Client: The target is the bacterial cell division protein ZapA: MSSQTNVSLDVAIMGREFRVACPEDERESLLQAVTFLDRKMREIRDHGKVIGLERIAIMAALNITHDYLAAKPINPDDHLHREQLGRMAGLLDQALAQQDNLF

The starting design is an 81-residue minibinder: SVAERSARFLFSQLDAVARKPPPGDERGAIAIKAIQLAIIVFHPQLSKGEQKRVRELTREAARETGLKAFDLLLELLELNS

How does it sit?

Consultant: Its first helix lies against target Ile58, Leu62, Thr65 and Tyr68. Its second covers a largely hydrophobic surface including target Phe18, Leu30 and Val34, and its fourth reaches the strand around target Val20. All structures and binding effects here are computed predictions, not laboratory measurements.

Client: What do the binder mutations Val17Lys and Ile30Leu do in the first trial?

Consultant: Val17 rests on target Thr65 and Tyr68, and Ile30 on target Phe36. The pair is predicted to be strongly deleterious. No reliable pose emerges; burying lysine's charge may be responsible, but neither mutation is isolated.

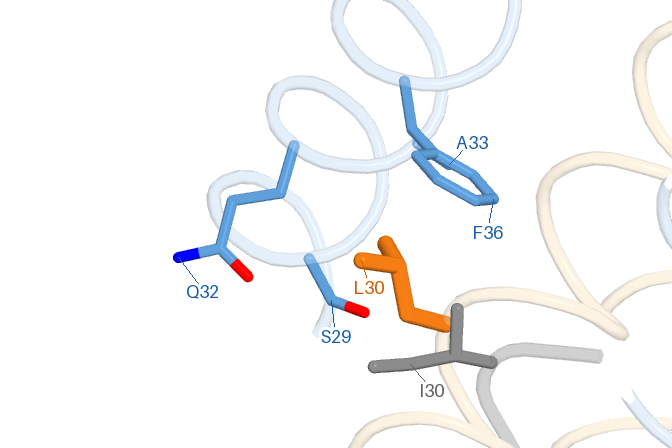
Ile30Leu near target Ala33 and Phe36, with the old side chain gray, the new orange and target residues blue. The close-ups each come from a single predicted structure, whose polar contacts are dashed; some don't hold up in repeat predictions, and the text doesn't count them.

Client: And Ala16Leu with Leu46Val?

Consultant: Ala16 grazes target Leu69, and loop residue Leu46 grazes target Phe103. The modelled interface deteriorates sharply. The binder sits differently, with neither new residue holding a contact, so the cause is unclear.

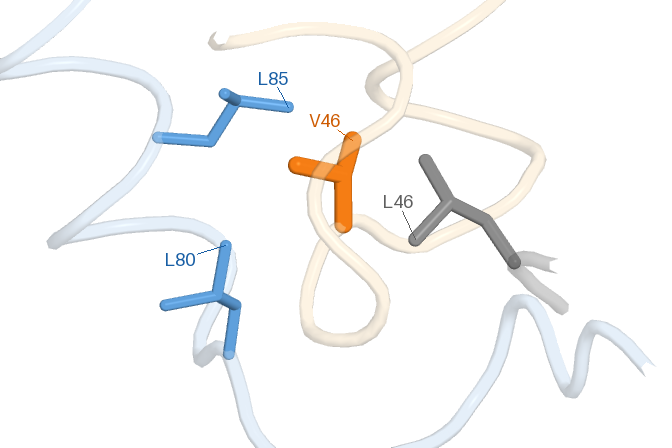
Leu46Val near target Leu80 and Leu85, with the old binder overlaid on the new pose.

Client: What about Pro21Ala?

Consultant: This loop proline brushes target Tyr68. The variant is predicted to bind much more weakly. Alanine settles against that tyrosine, but the pose shifts and distant contacts with target Ala57, Glu26 and Asn6 are lost, possibly through altered loop geometry.

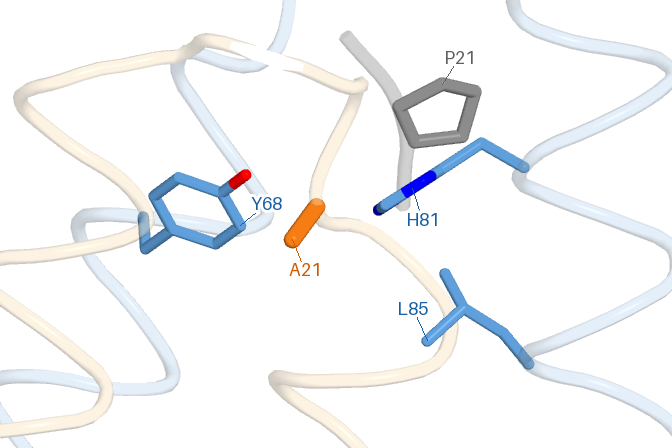
Pro21Ala near target Tyr68, with the old binder overlaid on the new pose.

Client: How does Glu75Arg fare?

Consultant: Glu75, in the fourth helix, just reaches target Pro23. The predicted effect is positive, making this the running best. Arginine only skims target Asn6, so the benefit may come from a shifted pose, in which binder Ser6 hydrogen-bonds to target Glu54 and binder Lys33 packs against target Glu26.

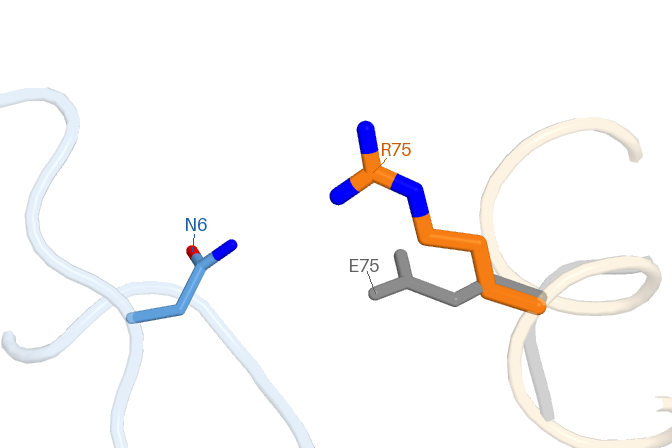
Glu75Arg near target Asn6, with the old binder overlaid on the new pose.

Client: What about Leu37Val with Ala38Glu?

Consultant: In the second helix, Leu37 nestles among target Ile13, Leu30, Ala33 and Val34, while Ala38 meets target Leu37 and Ala57. A far weaker binder is expected, with no dependable pose. Shortening one side chain and charging its neighbour probably suits this hydrophobic surface poorly.

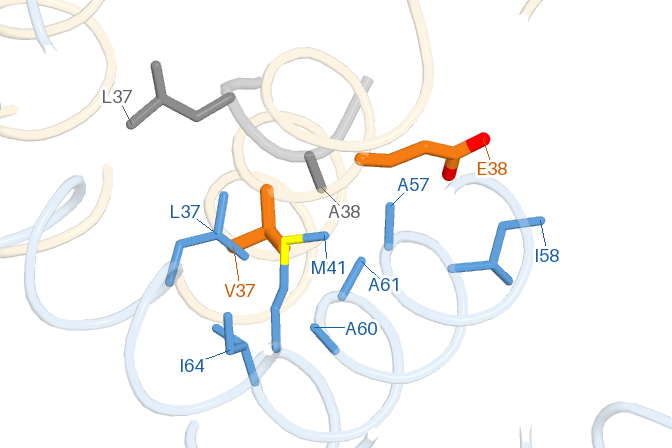
Leu37Val and Ala38Glu overlaid on the earlier pose, near target Leu37, Met41 and Ala57.

Client: And Leu37Ala with Asn80Asp?

Consultant: Leu37 fills that same patch; Asn80 touches target Phe18 and hydrogen-bonds to target Arg19's backbone. The predicted effect is strongly negative. The binder cannot be placed confidently, perhaps because it loses both hydrophobic bulk and an amide hydrogen-bond donor.

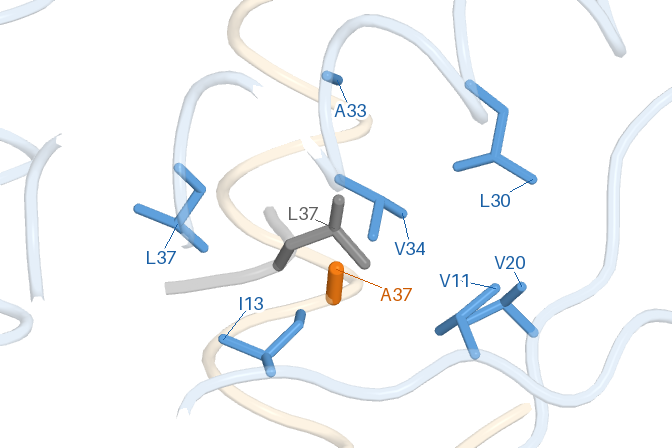
Leu37Ala overlaid on the earlier pose, near target Ile13, Leu30 and Val34.

Client: What do Arg5Glu and Arg27Lys do?

Consultant: Arg5, in the first helix, meets target Gln99, and Arg27, in the second, meets target Tyr68. The pair is predicted to be neutral and is not kept. Glutamate grazes target Gln98, while lysine preserves the tyrosine contact, plausibly through its similarly long chain.

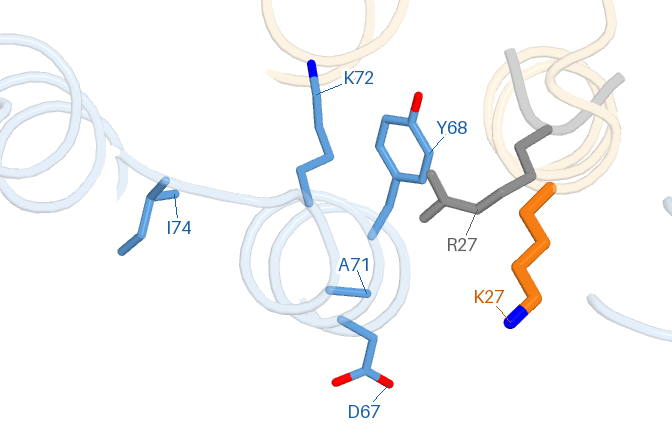
Arg27Lys near target Asp67 and Tyr68.

Client: How about Ala38Leu with Arg75Ser?

Consultant: Ala38 faces target Leu37 and Ala57; Arg75 skims target Asn6. The modelled interface deteriorates. Leucine additionally reaches target Met41, Ala60 and Ala61, but binder Val41 loses target Met41, and serine holds no contact. Crowding or the missing arginine could be responsible.

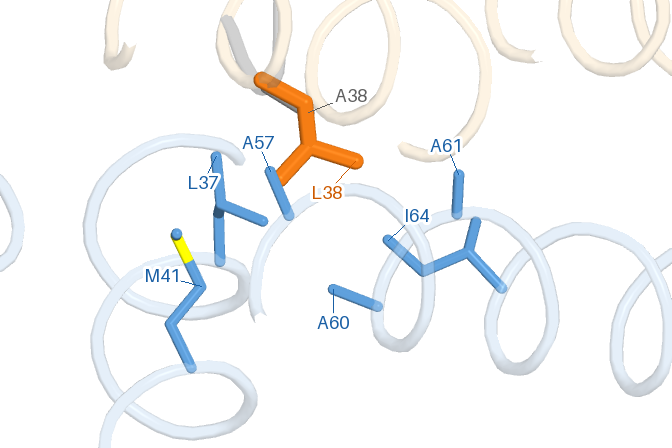
Ala38Leu near target Leu37, Met41 and Ala57.

Client: And Leu37Ala alone?

Consultant: Leu37 contacts target Ile13, Leu30, Ala33 and Val34. The variant is predicted to bind more weakly. Alanine scarcely reaches the patch and the pose shifts, suggesting that leucine's bulk seats the helix. The larger loss alongside Asn80Asp implies that mutation does its own harm.

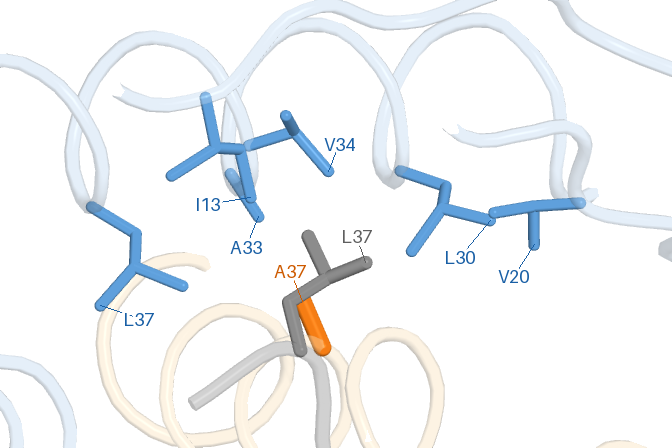
Leu37Ala near target Leu30, Val34 and Leu37.

Client: What about Pro21Ala with Pro22Gly?

Consultant: Both loop prolines lightly touch target Tyr68. The pair is predicted to be beneficial and joins Glu75Arg in the running best. Alanine still brushes the tyrosine and glycine holds no contact, while binder Lys20 gains target Leu69. A looser loop may settle better, although Pro21Ala alone is unfavourable in the starting design, so context seems to matter.

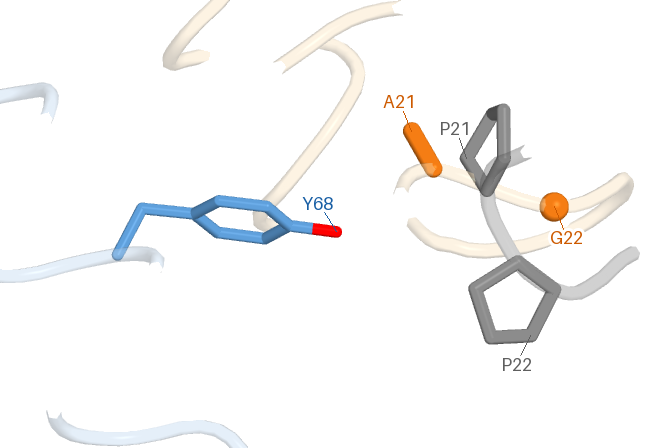
Pro21Ala and Pro22Gly near target Tyr68.

Client: What does Gly28Val do?

Consultant: Gly28, early in the second helix, grazes target Tyr68. The modelled interface deteriorates greatly. Valine also only grazes it, while binder Asp25 and Arg27 lose their hold on that ring, suggesting there is little room for a branched side chain.

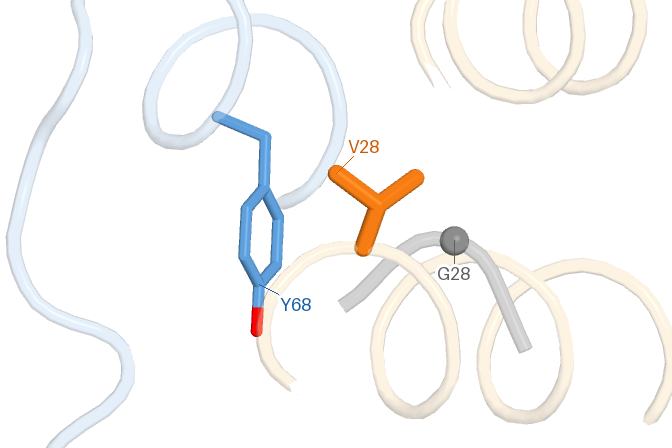
Gly28Val near target Tyr68.

Client: And Asp25Leu?

Consultant: Loop residue Asp25 lies against target Tyr68 and hydrogen-bonds to it. A much weaker binder is expected. Leucine makes no lasting contact, and second-helix contacts with target Ile13 and Phe18 are lost. The hydrogen bond, which leucine's side chain cannot form, probably helps position the binder.

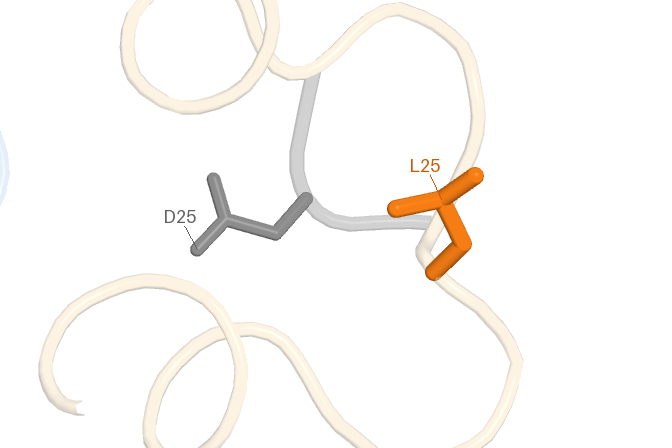
Asp25Leu, with the old binder overlaid on the new pose and no target residue close enough to draw.

Client: How do Arg5Glu and Pro44Ser fare?

Consultant: Arg5 now brushes target Gln99 and Phe103; Pro44, late in the second helix, rests on target Phe18. The variant is predicted to bind more tightly and becomes the running best. Glutamate holds no contact and serine retains the phenylalanine. Binder Ala34 gains target Phe36 and binder Ile35 trades target Ala61 for Ile64. Removing proline may relax the helix, though neither mutation is isolated.

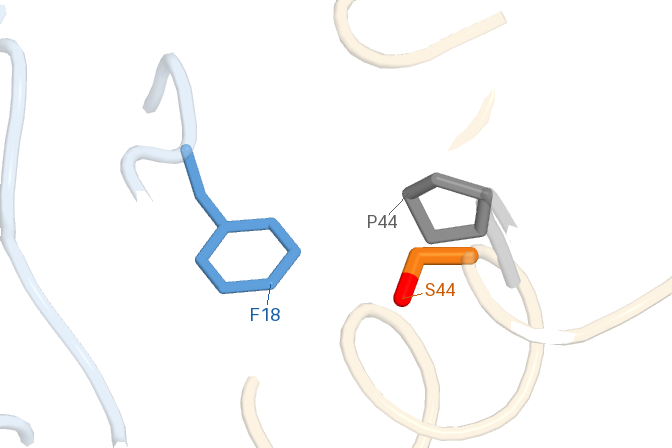
Pro44Ser near target Phe18, with the old binder overlaid on the new pose.

Client: What about Arg27Gly with Ser44Thr?

Consultant: Arg27 leans on target Tyr68, and Ser44 on target Phe18. Predicted binding is essentially unchanged, so the running best stands. Threonine keeps its contact while glycine hardly reaches the tyrosine, suggesting the arginine is dispensable.

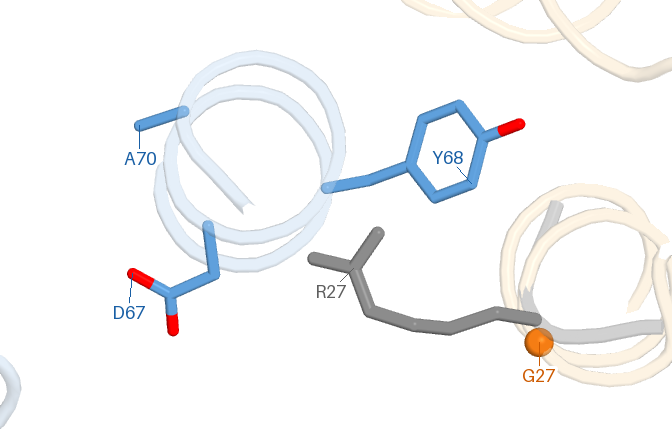
Arg27Gly near target Asp67 and Tyr68.

Client: And Phe42Tyr?

Consultant: Phe42, in the second helix, lies against target Glu54 and Ile58. The mutation is predicted to be neutral and is not kept. Tyrosine makes the same contacts, so the shared ring probably does the work.

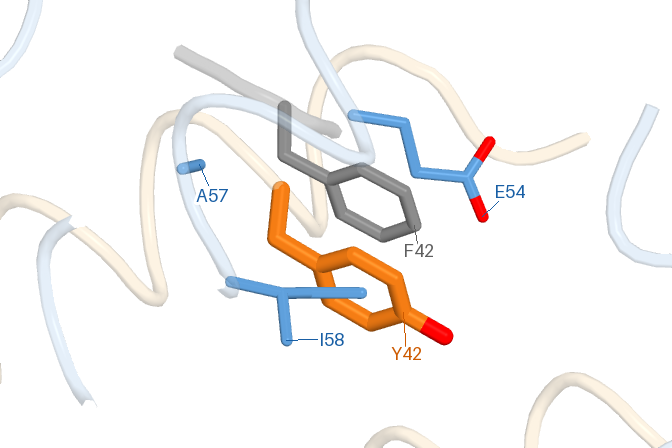
Phe42Tyr near target Glu54, Ala57 and Ile58.

Client: What do Ile35Tyr and Leu37Tyr do?

Consultant: Ile35 touches target Ile64, and Leu37 occupies the patch around target Ile13 and Val34. The pair is predicted to be highly deleterious. No convincing pose forms, perhaps because two bulky rings overfill a closely fitted face.

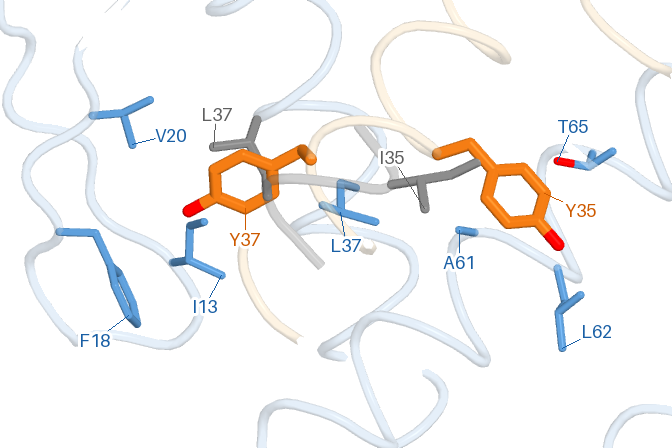
Leu37Tyr and Ile35Tyr near target Ile13, Phe18 and Ala61.

Client: How about Phe9Val with Phe42Lys?

Consultant: Phe9, in the first helix, covers target Ile58 and Leu62; Phe42 meets target Glu54 and Ile58. The predicted effect is severely negative, leaving the placement uncertain. Removing both rings probably strips hydrophobic cover from target Ile58, though their shares cannot be separated.

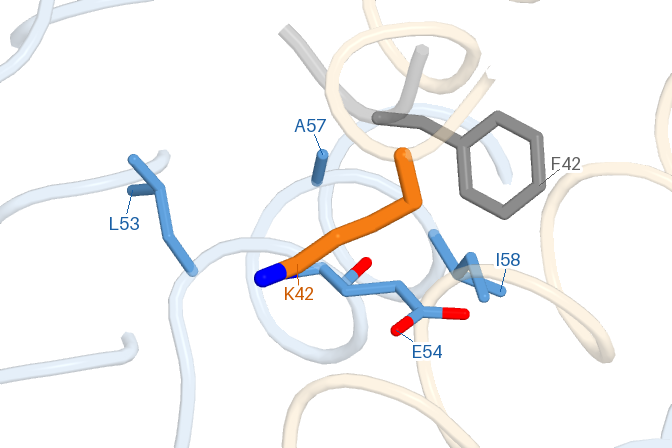
Phe42Lys overlaid on the earlier pose, near target Glu54 and Ile58.

Client: And Glu26Pro with Ile40Leu?

Consultant: Glu26 has no stable target contact, while Ile40 touches target Phe18. The modelled interface is about as good as before, and neither is kept. Proline stays off the target and leucine retains the phenylalanine. Helix starts often tolerate proline, which may apply here.

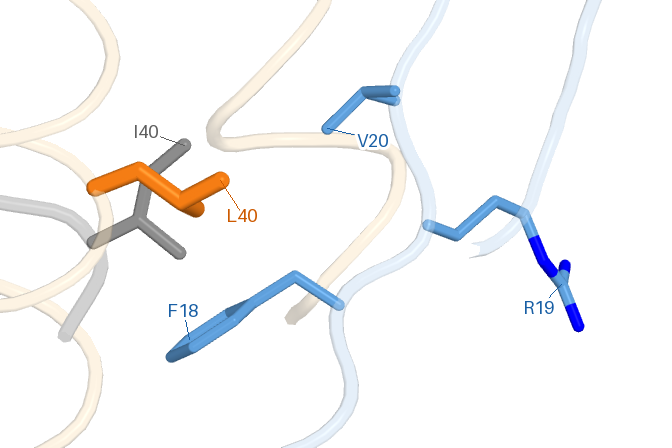
Ile40Leu near target Phe18, Arg19 and Val20.

Client: Which design is best overall?

Consultant: The one carrying Arg5Glu, Pro21Ala, Pro22Gly, Pro44Ser and Glu75Arg. It has a confidently modelled interface and is expected to be a much stronger binder than the start: SVAEESARFLFSQLDAVARKAGPGDERGAIAIKAIQLAIIVFHSQLSKGEQKRVRELTREAARETGLKAFDLLLRLLELNS

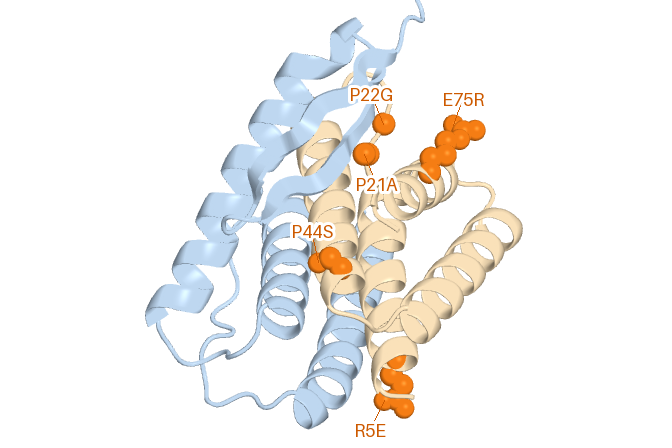
The final complex, with the target pale blue, the binder pale orange and side chains differing from the start as orange spheres.

Client: What does ZapA want from a binder?

Consultant: The predictions favor a closely fitted hydrophobic second helix: binder Leu37 against target Ile13, Leu30, Ala33 and Val34, probably flanked by a small residue at 38 and an aliphatic one at 35. They also favor aromatic cover of target Ile58 from binder positions 9 and 42, with phenylalanine or tyrosine at 42.

At the edges, they favor hydrogen bonds from binder Asp25 to target Tyr68 and from binder Asn80 to target Arg19's backbone, along with binder Gly28 and Arg75. Replacing the binder's prolines at 21, 22 and 44 is favored in the combinations carried forward, while its positions 26, 27 and 40 appear tolerant. The predictions argue against shrinking binder Leu37, crowding target Tyr68, and adding charge or large side chains to the hydrophobic face.